Student: The target is a bacterial glycosyl transferase family 28 C-terminal domain-containing protein.

Target sequence: MIFVTVGSRNYPFDRLFKRLDALYEDGTLTESMFAQIGTSTYKPKNYDFKEFVSPEEFVELIEKADIVVTHGASGSIMKALNAGKKVIAVTRLEKYGEHINDHQIQNNEAFSSNKYVLMADLELDDLGECFKKIYNGTADIVPWENKDPLAIVKMIDKFIQENW

Starting minibinder: SSDDEYVERVLEKGKKSSNSEAKELNKEVVKNFNKYKKKAEKSKDPKDKQRLKRELLIKVITPFDILYVLVKLQ

A model of the two together, with the target as the first chain:
């Protein structure tokens, strides 16, 4: 299953959901998809969707997914990575009215440069190729693991043990 | 300890970062850790220990991990 989540309350991302429909129509995508479309006005034709999901539903959808498609919100990316999911990062752009600025470019580039996500191009022209690379095992990504020690977790655990 | 030094190095990079999100996450990590540290020092109830640990995991660890990624390239 593919889980798509775009999270924003105030900005549509219709061109993503149109592009995903086109990938079903051209045969690139055949597996099931569930999309949290937020405030997007385009209604998907080839996959299931909901405007918003509860926190509990979000956790269930992440756990069921093999691939997570999410936007350049660091929190959404990190939730998928912590669940051990392969992530395709898509970028909201100011010029399309999808965000107040282009900061998602910087966020997605940080995760992609570290090979934690597969970043689609800004126009989404290679989105189908991103899926194919994951299916073929040729995507240039690595599992999320904090490569350094889990230092912040250990520091918190030590503090808790020392004070209780 | 070496874990404390590592955390301090990441926070120092975040404080000096040109990335405004990294600076905001740096402040959030420090603020939340100090807030929950004070709560732990005030309470001796073992039930608070488990709740506090969960709150620290949610409010500190995830922002720190994001900060780590954002500053690793700088």

Tutor: All structures and binding effects here are computed from modelled interfaces, not measured.

Student: What does N19L/D65E do to the binder?

Tutor: It is predicted to be harmful. Binder loop residue 19 becomes hydrophobic, and the acid at 65 in helix 3 grows longer. Neither the start nor this mutant is placed reliably on the target, so contacts cannot explain it.

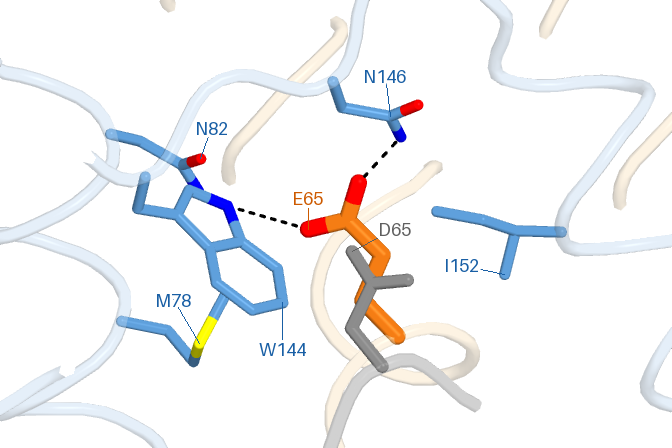
D65E near target M78 and I152, with the old side chain gray, the new one orange and target residues blue. Throughout, dashed lines are the polar contacts of just the one model drawn; the text follows the consensus of the predictions, so the two can differ.

Student: What about K37Q/L56V?

Tutor: That pair is expected to reduce affinity relative to the start. It removes a charge from helix 2 and shortens a hydrophobic side chain in helix 3, but the docking remains uncertain.

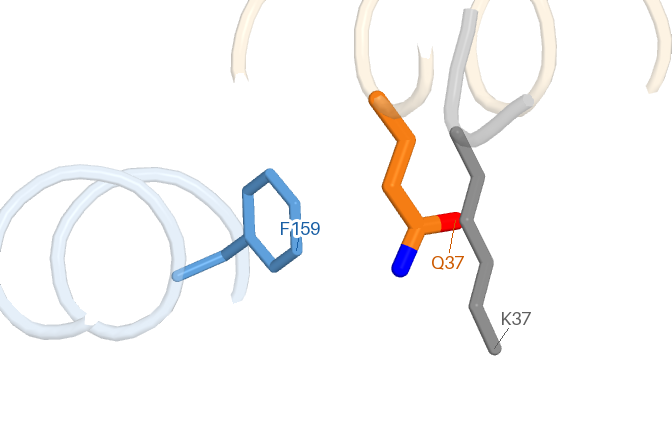
K37Q with target F159.

Student: And E8L/N19L?

Tutor: This is predicted to weaken binding too. Leucines replace polar residues in helix 1 and the loop, with no trustworthy interface to interpret.

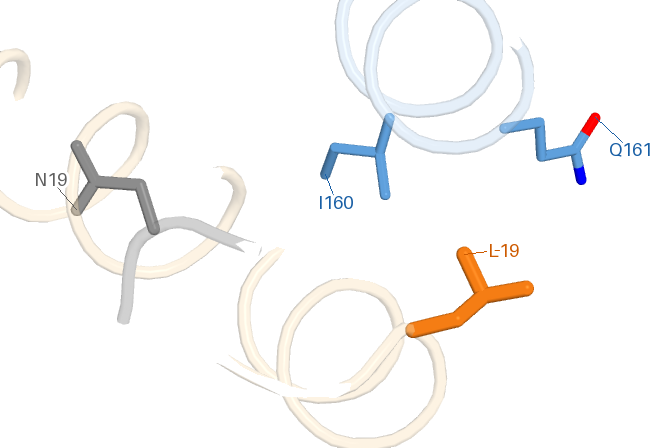
N19L with target I160 and Q161, the old binder overlaid on the new pose.

Student: How does N19L fare alone?

Tutor: It is predicted to be deleterious. This leucine is therefore unfavorable by itself in the starting design, though the structural reason is unclear.

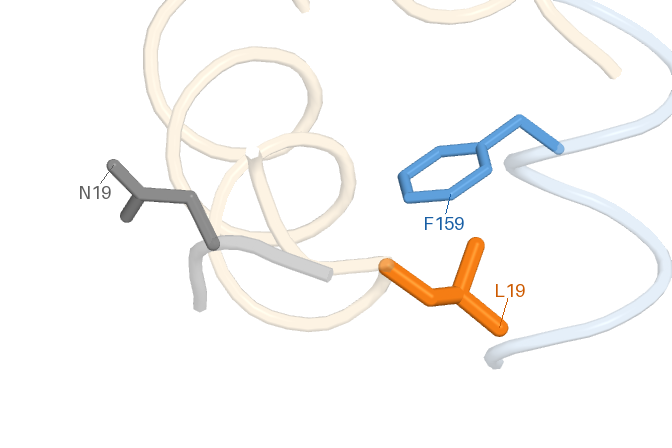
N19L with target F159, the old binder overlaid on the new pose.

Student: What about Y6E?

Tutor: It is predicted to diminish binding. An acid replaces an aromatic ring in helix 1, again without a dependable binding mode. The start remains the best design so far.

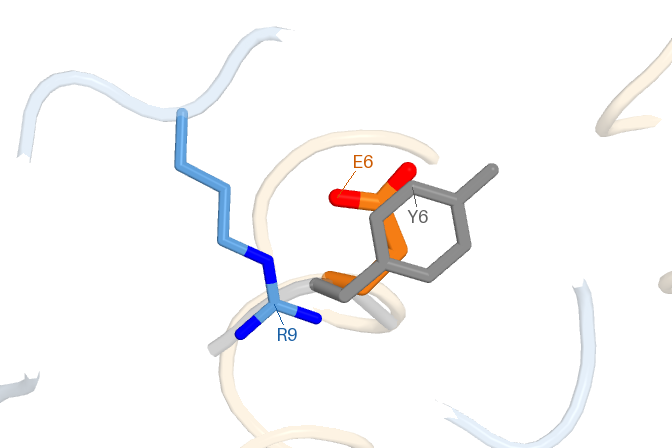
Y6E with target R9, the old binder overlaid on the new pose.

Student: And D4E?

Tutor: That substitution is predicted to boost binding greatly. The binder now has a well-defined placement, with E4 in helix 1 resting against target M155. Glutamate keeps the charge and adds a methylene, so extra reach may help in this setting, although that contact hardly explains so large an effect. This becomes the best design so far.

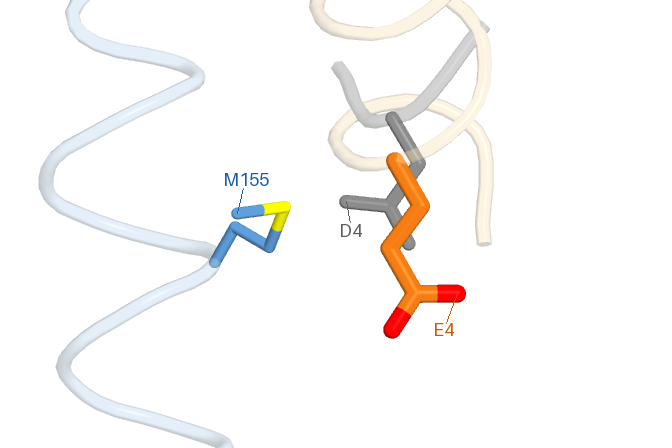
D4E with target M155.

Student: What happens on adding S43L/V69I?

Tutor: The pair is predicted to be very harmful. Beforehand, binder loop residue S43 only grazes target W164, while V69 in helix 3 sits against target M78, F111 and W144. Afterwards, the binder cannot be placed reliably. The added bulk may fit poorly, but neither substitution can be blamed alone.

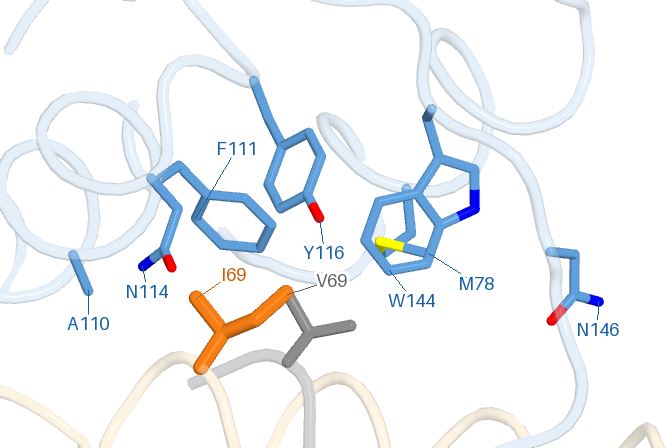
V69I with target M78, F111 and W144.

Student: How about D3W/A40M?

Tutor: It is expected to reduce affinity. In helix 1, W3 keeps the aspartate's contacts with target A151 and K154 and adds D148. In helix 2, A40 lies against target F159 and W164, whereas M40 meets F159 and I160 and makes a backbone hydrogen bond to W164. The binder shifts, gaining a salt bridge from E4 to target K158 but losing hydrogen bonds to target N107 and N163. Those losses may outweigh the gains.

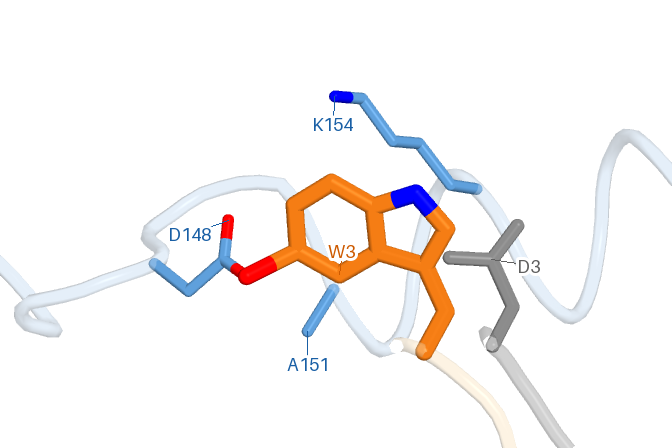
D3W with target D148, A151 and K154.

Student: And F33Y/L56F/D65L?

Tutor: This mutant is predicted to weaken binding sharply. In the best design so far, binder F33 in helix 2 touches target M155, L56 touches target I156 and I160, and D65 lies near target D148. The mutant has no credible docking. Removing the acid should ease repulsion, so the larger side chains may be the problem, but their effects are not separated.

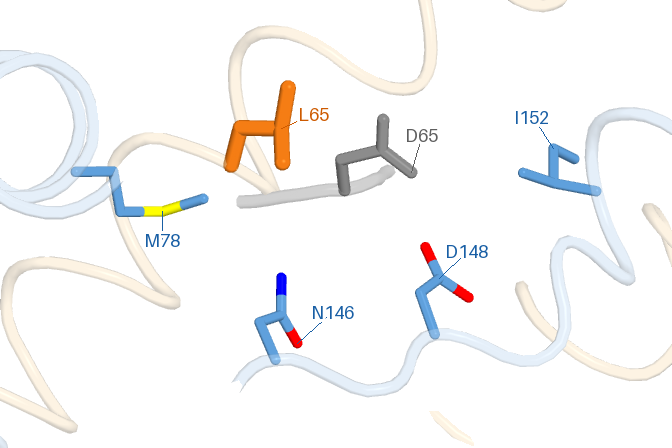
D65L with target M78, D148 and I152, the mutant overlaid on the earlier pose.

Student: What does K27A/K44S do?

Tutor: It is predicted to be strongly deleterious. Binder K27 in helix 2 has no consistent target partner, while loop residue K44 hydrogen-bonds to the backbone of target N163. Serine may be too short to keep that bond, but the mutant's placement is too uncertain to tell.

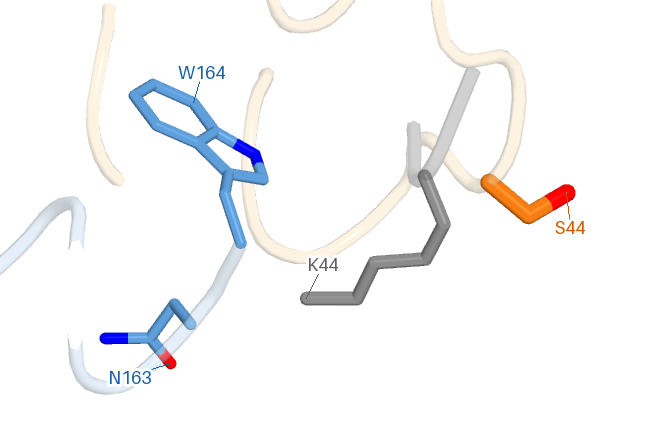
K44S with target N163 and W164.

Student: What about E4D/I61A/D65E?

Tutor: Together they are predicted to strengthen binding, giving a new best design so far. The binder shifts, and the restored D4 contacts target F159 and hydrogen-bonds to N163, despite the nearby negative charge of E162. In helix 3, I61 touches target I152, V153 and I156, while the smaller A61 keeps only V153. Binder residue 65 leaves the like-charged target D148 to lie against M78 and I152, and binder D3 gains a salt bridge to target K158.

No substitution earns the credit alone, and the preferred acid length at position 4 seems to depend on the rest of the design.

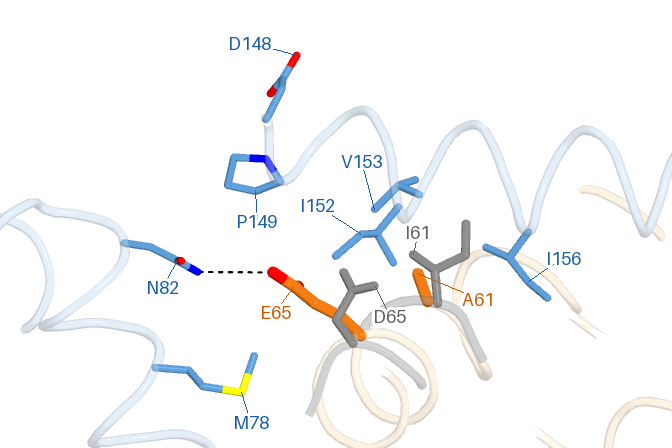
D65E and I61A with target M78, D148, I152, V153 and I156.

Student: What does Y68F do on that background?

Tutor: It is predicted to diminish binding greatly. Y68 in helix 3 rests on target I152 and M155, whereas F68 meets D148 and P149. The binder moves, losing its salt bridge to target K158. Only a hydroxyl is removed, so that group may favor the earlier arrangement, though no hydrogen bond to the target accounts for it.

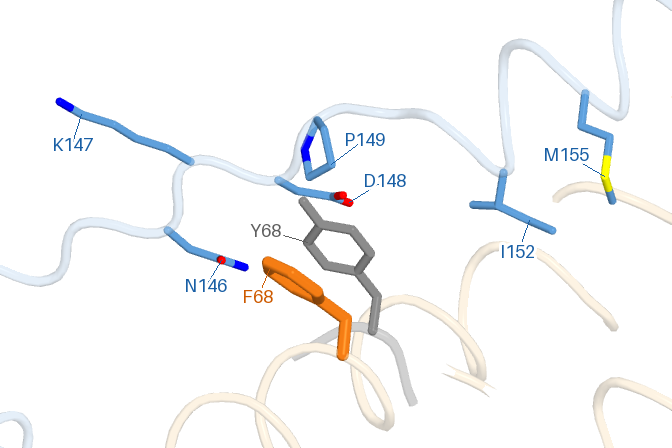
Y68F with target D148, P149, I152 and M155.

Student: And V69W?

Tutor: It is predicted to be neutral. Tryptophan keeps target M78 and W144, loses F111, and reaches E145, N146 and I152. The gains may simply offset the loss, and bulk as such seems tolerable here. V69 stays.

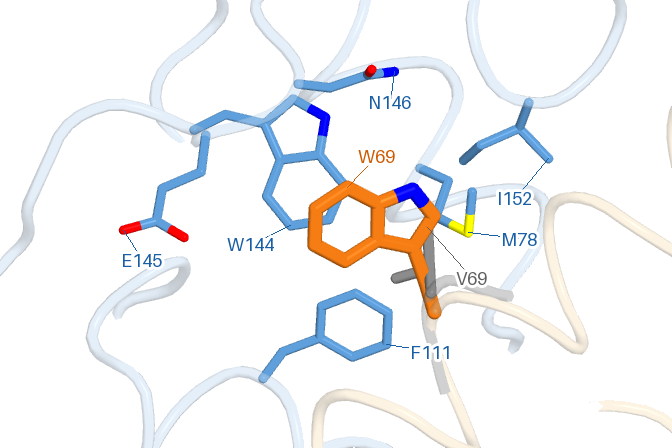
V69W with target M78, F111, W144 and I152.

Student: How does D4E/F33L/A40I fare?

Tutor: It is predicted to be harmless, but no improvement. E4 keeps target F159 but loses the hydrogen bond to N163. L33 also keeps target F159, trading I156 and I160 for W164, and I40 touches W164 as alanine does. Binder K53 gains a hydrogen bond to the backbone of target W164, so the changes may balance. They are not carried forward.

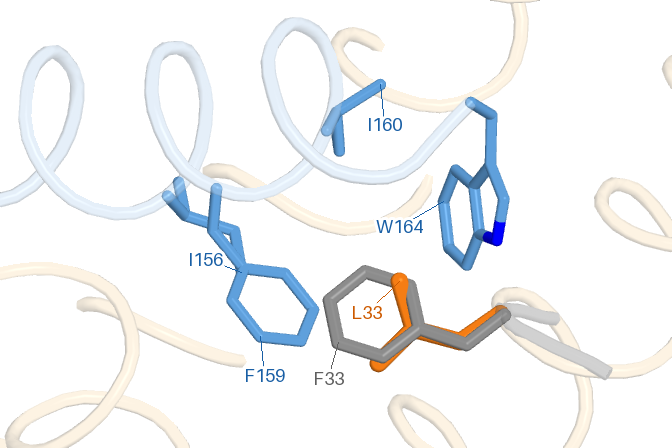
F33L with target I156, F159, I160 and W164.

Student: What about Y6E/N19Q?

Tutor: This pair is expected to enhance affinity, and it is kept. E6 retains the tyrosine's contact with target M155, while Q19 stays against target Q106 but loses the hydrogen bond to N107. The benefit may arise elsewhere, as binder E65, Y68 and L70 gain contacts with target P149, K147 and F111, respectively. Y6E alone is predicted to harm the starting design, so either the background matters or N19Q compensates.

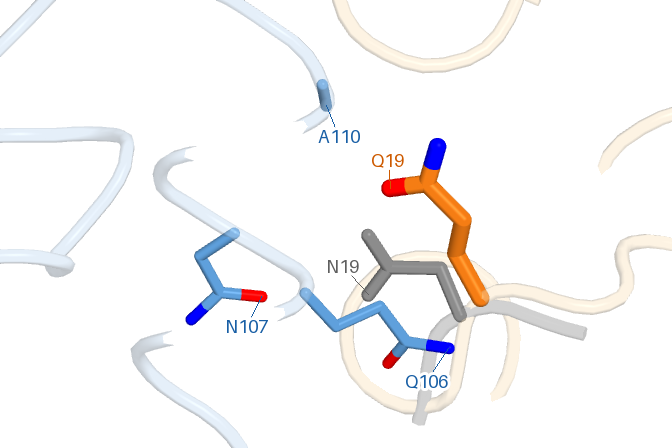
N19Q with target Q106, N107 and A110.

Student: And K53H/L70W?

Tutor: That mutant is predicted to be highly deleterious and is not kept. In helix 3, K53 lies along target I160 and W164, and L70 meets target F111. With both replaced, no reliable placement remains. Rigid rings may fit these sites less well than flexible aliphatic chains, though either substitution could be responsible.

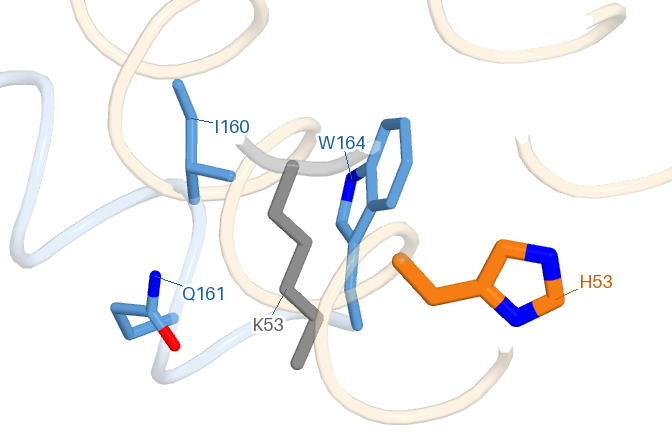
K53H with target I160, Q161 and W164, the mutant overlaid on the earlier pose.

Student: Which design is best overall?

Tutor: The one carrying Y6E/N19Q/I61A/D65E, with the original aspartate at position 4. It has a confidently modelled interface and is predicted to bind far better than the start.

Final sequence: SSDDEEVERVLEKGKKSSQSEAKELNKEVVKNFNKYKKKAEKSKDPKDKQRLKRELLIKVATPFEILYVLVKLQ

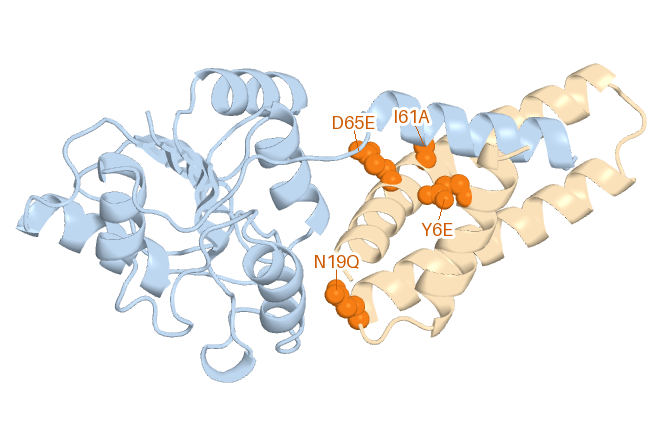
The final complex, with the target pale blue, the binder pale orange and side chains that differ from the start as orange spheres.

Student: So what does this target want from a binder?

Tutor: The predictions favor hydrophobic coverage of two patches. Binder V7, F33, L56, L57, A61 and F64 cover the target helix bearing I152, I156, F159 and I160, while binder Y36, A40 and K53 meet the adjacent target W164. Binder I66, V69, L70 and L73 cover the patch around target M78 and F111.

Polar contacts complete the interface: binder D3 pairs with target K158, and binder D4, S20 and E21 hydrogen-bond to target N163, Q106 and N107, respectively. The favored combinations are a small residue at 61 with glutamate at 65 and aspartate at 4, and glutamate at 6 with glutamine at 19.

The predictions also favor keeping tyrosine over phenylalanine at binder position 68 and avoiding leucine at 19, at least in the starting background. More tentatively, since those substitutions come in groups, they favor retaining K44 and avoiding rings at 53, 56 and 70.